# Mutating a minibinder against a Butyrivibrio TetR/AcrR family regulator

The target was a TetR/AcrR family transcriptional regulator from an unclassified Butyrivibrio.

Target sequence: MPPKPRFTRKEMVDAGLELVRQKGAEALTARELADVLGCSARPIFTAFENMDELRGEVKKAAKELIASYANKAMEYDPPFKKAGMQIILFASREPNLFKMIFMSSFDKPTSFDDLFTSHTGNNKFDVVISKAYSLTAIQARYIYEHMWVYTFGISVLCALNQCNFSDAELSNLLGVEFLALLDYVRKNDVERQLDLPERVMAKNA

Starting binder sequence: GRSIVEDFLFFMFFVLFVFGEDDLEILQKLSEREKKAFERYVEKYRKEHGSSSSSEEEEELGRLRSAFGIFEEEVRELVSSS

Predicted complex (target, then binder):
């Protein structure tokens, strides 16, 4: 009968998550993880094919933590009251996890349009804004793109410890920006901004 | 203040920004909880206002219901595309 593993896959992932929380994603190496566990690197590669698999599992664990922030937003009365700031609060409280998930250089987009294509998948969010505020798809996309950059920018500043906003300040920043964008698209012709040349994929980039 | 529709849009933005096709179990659980939260809000709202409410309040609830339906559809499409 073979001996039981000293550490489970879950225990190794949890240790990896904690290592990233404390020292950043760059510290998540086989050597550093083995040191934390008090073992050689061999058990790690018995449990995982390579470090990329382990990093993927650590990212999944971090996303479960982010999901708890979404669950928190649903506890308010009325529901969703603090929903928009949850990603910003995550960035402030878990800067190394935020950096690992959202600021990694592994698969950076090459253009503004590529950024939204890689993160949105499809345009259903635009449809929600369009129907909720009686806007064209182009007006709704304009608001979505600008809110995305605004919210992400605040998150990055918080993850880099460059700001310390209260809940009330964050709520005001997001709400005022949204209303300003809504007012802008109703008063200005944003339709022409989507007449940009068709994006051409680099053949051998 | 901020309307519940704006708050829901920010929730949608957060969830769809973070989670994709690799996170289907998380997305399904969040969608189920969101549905329950929305249904409780509608029930509480109608209890507090009876069968009569202002046209502004009904328009707000209508917008929220529409946004919720689109969010549920987005989650379904992500699940079915995997």
């Amino acid at each position: 009968m073979p001996p039981k593993p000293r550490f489970t896959r879950k225990e190794m992932v949890d240790a990896g998550l904690e290592l990233v929380r404390q020292k950043g994603a760059e510290a998540l190496t086989a050597r550093e993880l083995a040191d934390v566990l008090g073992c050689s690197a061999r058990p790690i590669f018995t449990a995982f094919e390579n470090m990329d698999e382990l990093r993927g599992e650590v990212k999944k664990a971090a996303k479960e933590l982010i999901a708890s922030y979404a669950n928190k937003a649903m506890e308010y009365d009325p529901p969703f009251k603090k929903a928009g700031m949850q990603i910003i609060l995550f960035a402030s409280r878990e800067p190394n996890l935020f950096k690992m998930i959202f600021m990694s250089s592994f698969d950076k987009p090459t253009s503004f349009d590529d950024l939204f294509t890689s993160h949105t998948g499809n345009n259903k969010f635009d449809v929600v804004i369009s129907k909720a505020y009686s806007l064209t798809a182009i007006q709704a996309r304009y608001i979505y793109e600008h809110m995305w950059v605004y919210t992400f920018g605040i998150s990055v500043l918080c993850a880099l410890n460059q700001c310390n906003f209260s809940d009330a300040e964050l709520s005001n920043l997001l709400g005022v920006e949204f209303l300003a964008l809504l007012d802008y698209v109703r008063k200005n012709d944003v339709e022409r901004q989507l007449d940009l040349p068709e994006r051409v994929m680099a053949k051998n980039a | 203040g901020r309307s519940i529709v704006e708050d829901f849009l920010f929730f949608m933005f957060f969830v769809l920004f973070v989670f994709g096709e690799d996170d289907l179990e998380i997305l399904q659980k969040l969608s189920e909880r969101e549905k329950k939260a929305f249904e409780r809000y509608v029930e509480k709202y109608r209890k507090e206002h009876g069968s009569s409410s202002s046209s502004e309040e009904e328009e707000e609830l209508g917008r929220l219901r529409s946004a919720f339906g689109i969010f549920e559809e987005e989650v379904r499409e992500l699940v079915s595309s995997s």

Every structure and outcome here reflects a computed view of the interface, not a laboratory measurement.

## Round 1: Glu6Lys and Phe10Leu

In the binder's first helix, Glu6 lay against target Phe178, while Phe10 touched target Gly84, Met147, Leu174 and Phe178. Together, the mutations lowered predicted affinity sharply.

The variant could not be placed reliably on the target. Leucine may have underfilled the hydrophobic space around the ring, but the charge reversal at position 6 could also have been responsible.

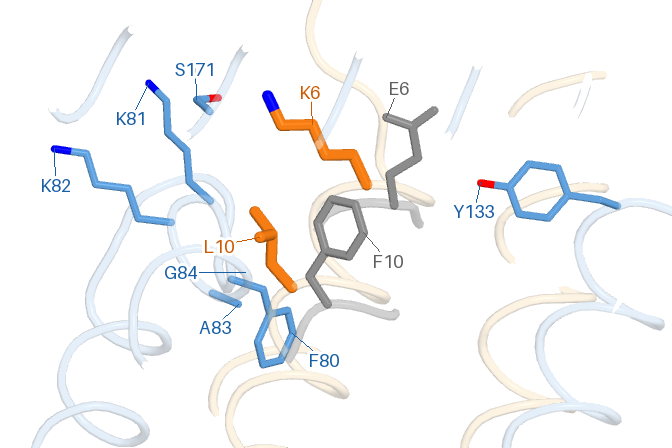
Phe10Leu and Glu6Lys overlaid on the parent pose near target Gly84, Tyr133 and Ser171, with old side chains gray, new ones orange and target residues blue. Dashes in these pictures mark polar contacts in a single prediction; the text goes by what most predictions agree on, which may be fewer bonds.

## Round 2: Arg2Phe

Arg2, in the binder's N-terminal loop, hydrogen-bonded to target Ser171, including its backbone. The Arg2Phe variant was predicted to bind about as tightly as the parent sequence.

The ring settled against target Gly175, and hydrogen bonds shifted elsewhere. Nonpolar contact may have offset the lost bonds to Ser171. The mutation was not kept.

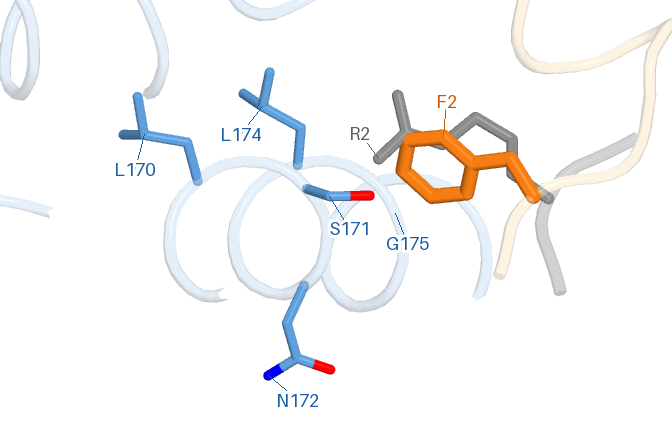
Arg2Phe with target Ser171, Leu174 and Gly175.

## Round 3: Ala67Phe

Binder Ala67, in the third helix, only grazed target Val128. Once Ala67Phe was introduced, the design became a much weaker binder in the prediction.

No dependable binding arrangement emerged. The alanine probably occupied a tight space, where a ring would crowd the target or the binder's own helices.

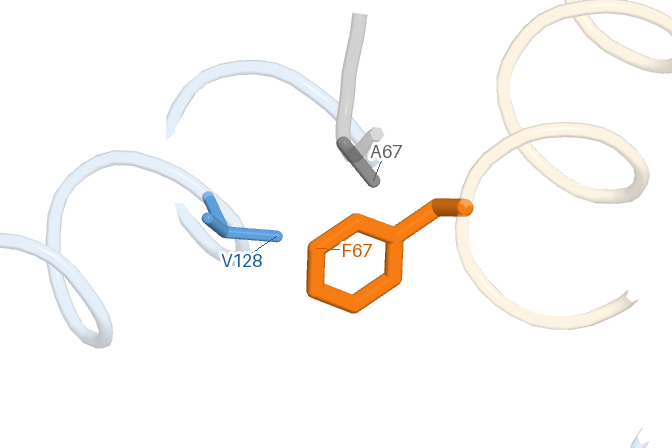
Ala67Phe overlaid on the parent pose beside target Val128.

## Round 4: Phe11Arg

Phe11, in the binder's first helix, nestled among target Ala70, Met74, Phe80 and Ala83. Predicted affinity for the Phe11Arg variant fell steeply.

Its position on the target was unresolved. The neighbors of the ring were all nonpolar, so arginine would probably have buried a charge with nothing to compensate it.

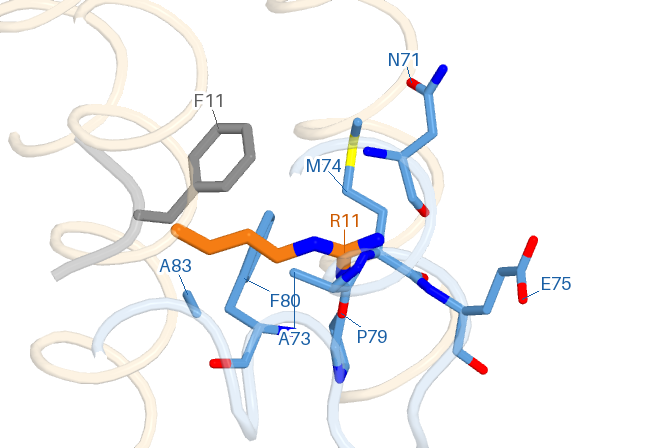
Phe11Arg overlaid on the parent pose near target Met74, Phe80 and Ala83.

## Round 5: Phe14Arg

One helical turn along, binder Phe14 contacted target Ile66, Tyr69, Ala70, Gln86 and Ile87. With Phe14Arg, the binder was predicted to hold the target far less firmly.

Again the complex had no trustworthy geometry. This largely hydrophobic pocket likely suited a flat nonpolar ring much better than a charged group that must shed water to enter.

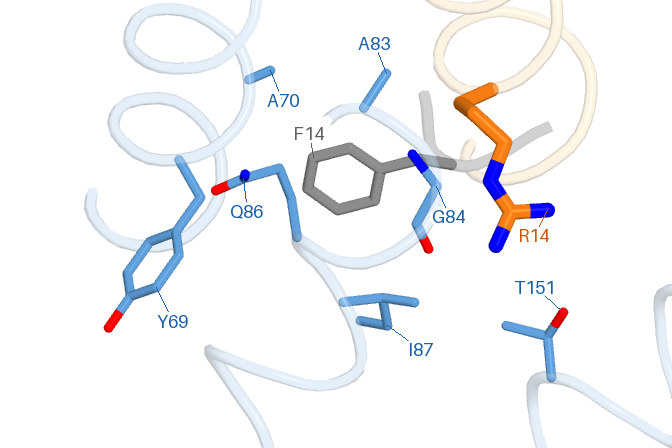
Phe14Arg overlaid on the parent pose near target Tyr69, Ala70, Gln86 and Ile87.

## Round 6: Glu34Ala

Glu34, in the binder's second helix, rested against target Phe80. The computed call on Glu34Ala was better.

Alanine kept that contact, although binder Phe10 lost touch with target Gly84 and Met147, and binder Phe14 with target Tyr69. Removing a carboxylate from beside an aromatic ring plausibly helped, as might alanine's preference for helices. This variant became the parent sequence.

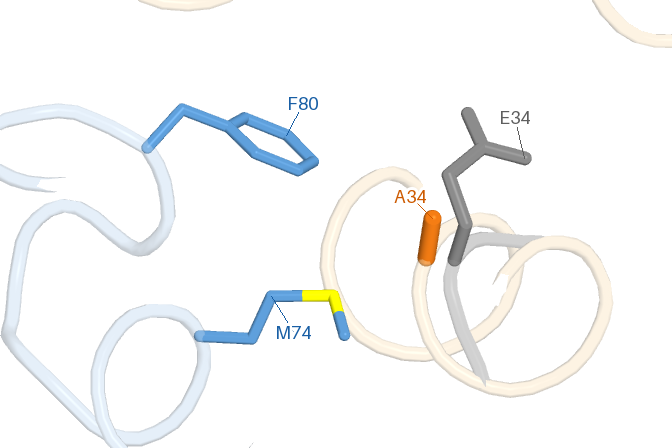
Glu34Ala with target Met74 and Phe80.

## Round 7: Asp7Gln and Leu9Trp

In the binder's first helix, Asp7 touched target Phe80 and Lys81, and Leu9 touched target Phe125 and Tyr133. The pair of mutations greatly reduced predicted affinity.

Gln7 retained only Lys81, while Trp9 reached target Ile129, Met147 and Phe178 instead of its former partners. Binder Phe10, Phe13 and Leu16 each lost contact with part of the target. The bulky indole may have displaced the helix, though losing the negative charge near Lys81 could also have mattered.

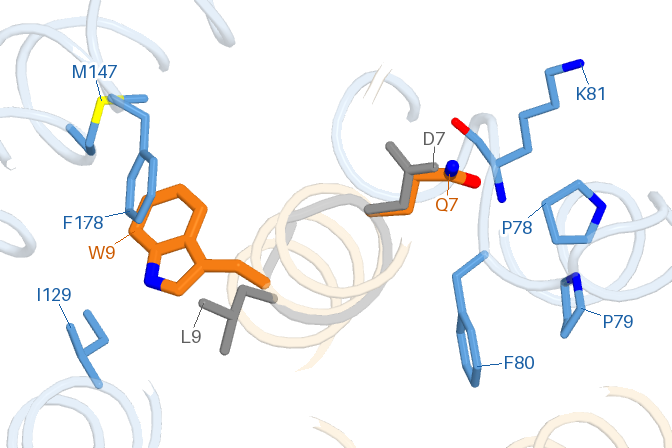
Leu9Trp and Asp7Gln with target Phe80, Lys81, Ile129, Met147 and Phe178.

## Round 8: Ala37Met

Ala37, in the binder's second helix, sat against target Pro79. The Ala37Met variant was expected to bind much like the parent sequence.

Methionine contacted target Met74 instead, apparently trading one nonpolar partner for another without net benefit. Alanine was retained.

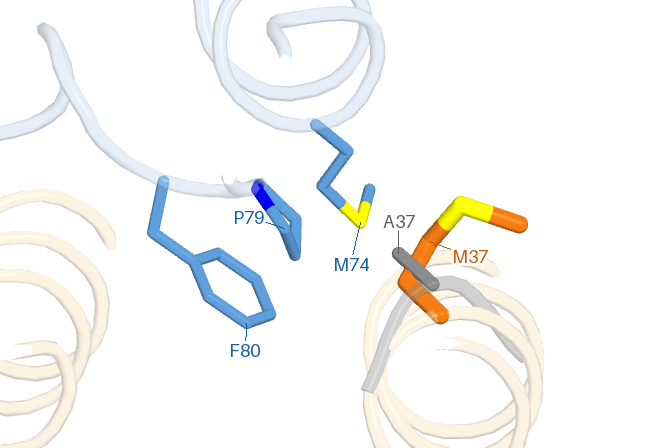
Ala37Met with target Met74, Pro79 and Phe80.

## Round 9: Phe10Ile and Phe11His

In the parent sequence, Phe10 now touched target Leu174, Gly175 and Phe178, and Phe11 touched target Met74, Phe80 and Ala83. Once both mutations were introduced, the modelled binder became far weaker.

No reliable complex was obtained. Isoleucine is smaller and branched near the backbone, and histidine is more polar than phenylalanine. Either could have hurt, and the result agreed with round 4 in suggesting that position 11 needed a nonpolar side chain.

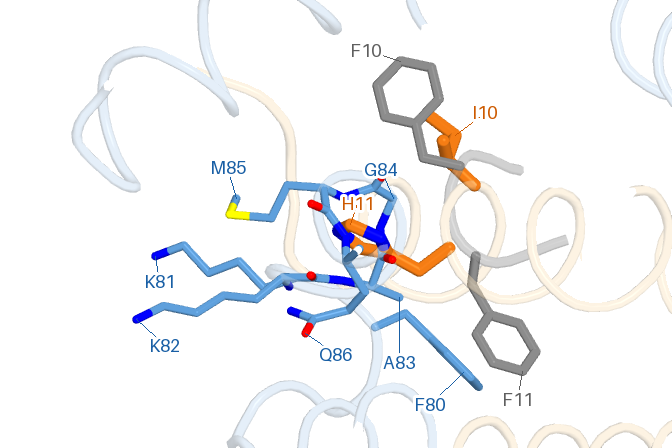
Phe11His and Phe10Ile overlaid on the parent pose near target Phe80, Ala83 and Gly84.

## Round 10: Phe10Lys and Leu16Ala

Binder Phe10 lay against target Leu174, Gly175 and Phe178, and Leu16, later in the same helix, against target Asn123 and Phe125. Predicted affinity for the double mutant dropped a long way.

Where it would sit remained uncertain. Lysine brought charge to a hydrophobic site, while alanine removed most of a nonpolar side chain. Every variant lacking Phe10 had fared badly, but each also carried a second mutation.

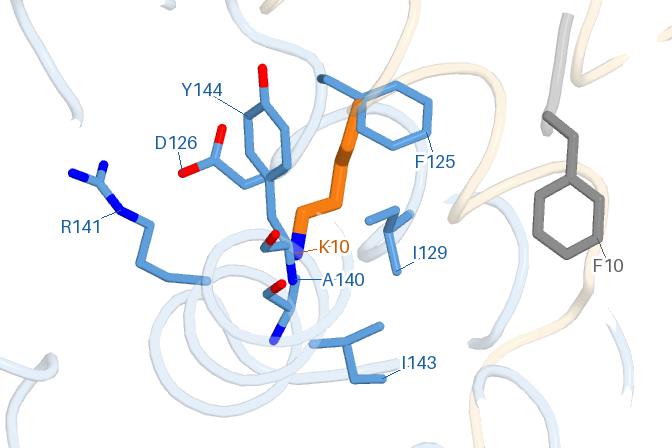
Phe10Lys overlaid on the parent pose, with target Phe125, Ile129 and Tyr144.

## Round 11: Val5Ile and Glu74Ser

Val5, in the binder's first helix, brushed target Tyr133, and Glu74, in the third, leaned on target Lys124. With Val5Ile and Glu74Ser, the binder held the target about as firmly in the prediction.

Ile5 still made only glancing contact, and Ser74 stayed against Lys124. This suggested that the negative charge at position 74 was dispensable. Neither mutation was kept.

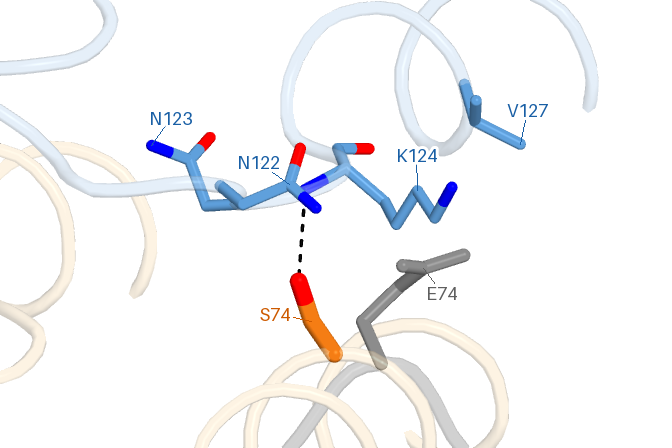
Glu74Ser with target Asn123, Lys124 and Val127.

## Round 12: Phe19His

Phe19, in the loop after the binder's first helix, covered target Lys63, Ile66 and Ala67. The predicted verdict on Phe19His was far worse.

The variant found no well-defined position. Histidine kept a ring, but a smaller and more polar one, probably a poor match for Ile66, Ala67 and the hydrocarbon stem of Lys63.

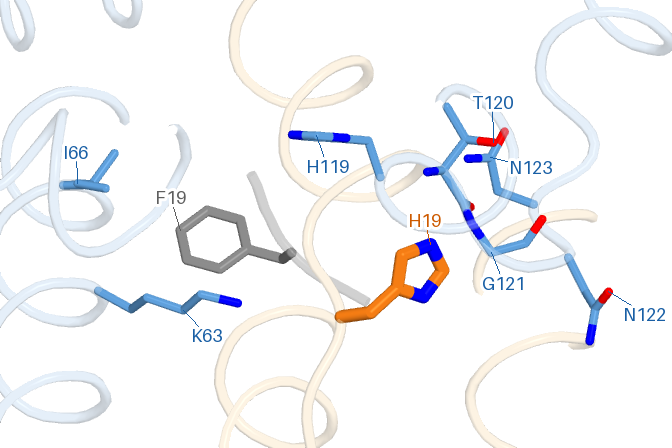
Phe19His overlaid on the parent pose near target Lys63, Ile66 and His119.

## Round 13: Phe17Met and Glu74Val

Phe17, late in the binder's first helix, contacted target Ile87, Phe102, Trp148 and Phe152, while binder Glu74 touched target Lys124. These mutations left predicted affinity essentially unchanged.

Met17 kept Ile87 and Trp148 and picked up target Thr151 in place of the phenylalanines. Val74 still touched Lys124. A flexible hydrophobic chain seemed able to stand in for the ring at position 17, unless the two effects cancelled. The parent sequence stayed as it was.

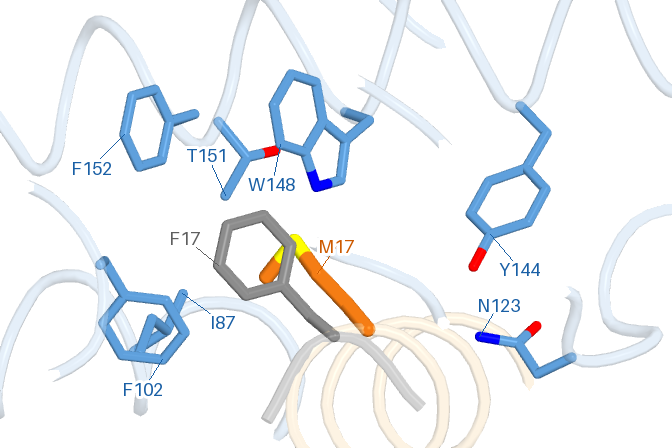
Phe17Met with target Ile87, Phe102, Trp148, Thr151 and Phe152.

## Round 14: Met12Arg and Arg40Glu

Met12, in the binder's first helix, lay on target Phe125 and Val128, and Arg40, in the second, skimmed target Met74. The variant was predicted to bind more loosely than the parent sequence.

Arg12 kept both partners and hydrogen-bonded to the Phe125 backbone, while Glu40 made no lasting contact. Binder Phe10 and Phe11 gained some contacts, but binder Phe13 and Leu16 came away from target Phe125 and Asn123, respectively. The new hydrogen bond may not have repaid placing a charge on a nonpolar patch, although the reversal at position 40 could share the blame.

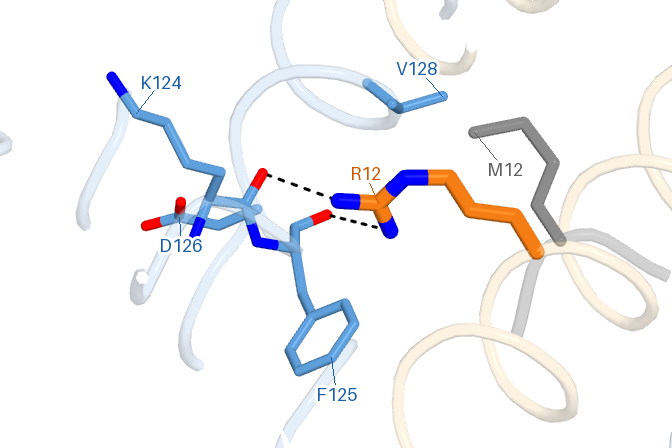
Met12Arg with target Lys124, Phe125 and Val128.

## Round 15: Arg33Asn and Glu74Met

Arg33, in the binder's second helix, touched target Asn71 and Met74, and binder Glu74 touched target Lys124. Once Arg33Asn and Glu74Met were introduced, the design became a tighter binder by prediction.

Asn33 hydrogen-bonded to target Asn71, and the binder's new Met74 spanned target Asn123 and Lys124. Binder Arg40 gained a hydrogen bond to the backbone of target Met74, and binder Ala37 replaced Ala34 against target Phe80. A short amide may have matched Asn71 well, and methionine may have covered more of the target loop than serine or valine had. Neither mutation was tested alone, and both entered the parent sequence.

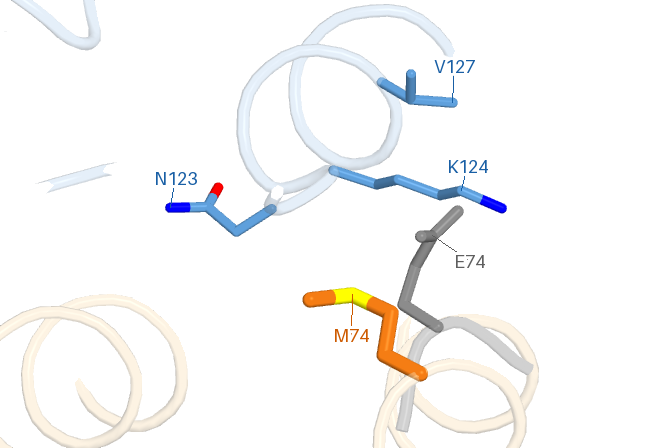
Glu74Met on the binder, with target Asn123, Lys124 and Val127.

## Round 16: Glu77Asp

Glu77, in the binder's third helix, formed a salt bridge with target Lys124. Predicted affinity for the Glu77Asp variant stayed about the same.

The shorter acid kept the bridge, while binder Glu73 added its own and binder Ile70 also met Lys124. The flexible lysine could probably accommodate either length. Glutamate was retained.

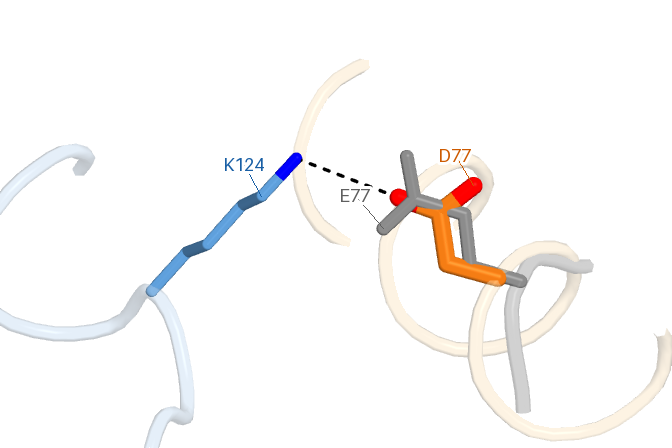
Glu77Asp with target Lys124.

## Round 17: Glu21Gly and Phe68Leu

Neither Glu21, in the loop after the binder's first helix, nor Phe68, in its third helix, consistently touched the target. With both mutations, the binder was predicted to hold the target less firmly.

Gly21 came just within reach of target Thr120 and Gly121, and Leu68 stayed off the interface. Among other shifts, binder Val18 lost its backbone hydrogen bond to target Lys63, and binder Ile26 lost contact with the same lysine. Direct contacts at the mutated sites did not explain the result; a looser loop or altered packing within the binder might have.

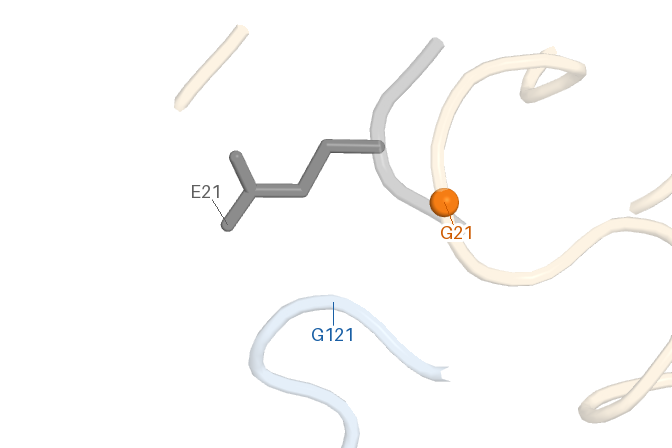
Glu21Gly beside target Gly121, with the parent binder overlaid on the new pose.

## Round 18: Leu30Asp

Leu30, in the binder's second helix, rested on target Ala67. The computed call on Leu30Asp was worse.

Aspartate barely reached target Ala67 and Met74. Binder Ala37 gained target Met74, but binder Phe14 lost target Gly84 and binder Val18 lost target Ile87. A short, charged side chain probably covered this nonpolar surface poorly and unsettled the neighboring helix.

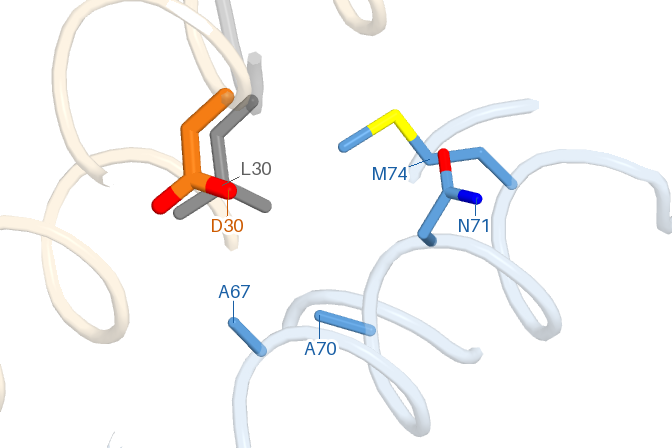
Leu30Asp with target Ala67, Ala70, Asn71 and Met74.

## What this target wants from a binder

The best design came from round 15 and carried Arg33Asn, Glu34Ala and Glu74Met. It was predicted to bind far better than the starting design, with a confidently modelled interface.

Final binder sequence: GRSIVEDFLFFMFFVLFVFGEDDLEILQKLSENAKKAFERYVEKYRKEHGSSSSSEEEEELGRLRSAFGIFEEMVRELVSSS

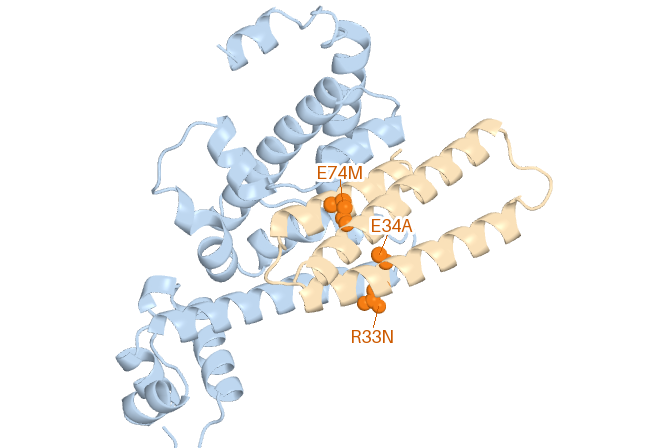
The final complex, with the target pale blue, the binder pale orange and the side chains that differ from the start as orange spheres.

The predictions favored a hydrophobic first helix as the heart of the interface. The clearest cases were binder Phe11, against target Met74, Phe80 and Ala83, and binder Phe14, against target Ile66, Ala70 and Ile87, along with Phe19 in the following loop. Binder Leu9, Phe10, Met12 and Leu16 also looked worth keeping, though they were changed only in pairs. Binder Phe13, never mutated, lay against target Phe125, Tyr144 and Trp148, and position 17 appeared to accept phenylalanine or methionine.

In the binder's second helix, the predictions favored leucine over aspartate at 30 and alanine over glutamate at 34, beside target Phe80. Asparagine at 33, bonding to target Asn71, was favored jointly with methionine at 74 in the third helix. Near target Lys124, either acid served at binder position 77, and positions 2 and 37 also tolerated the changes tried.

The predictions disfavored charged or polar replacements at the hydrophobic anchors and a large ring at binder position 67. Bulk at position 9 and changes to Glu21 or Phe68, which made no steady target contact, also called for caution on the evidence of paired mutations.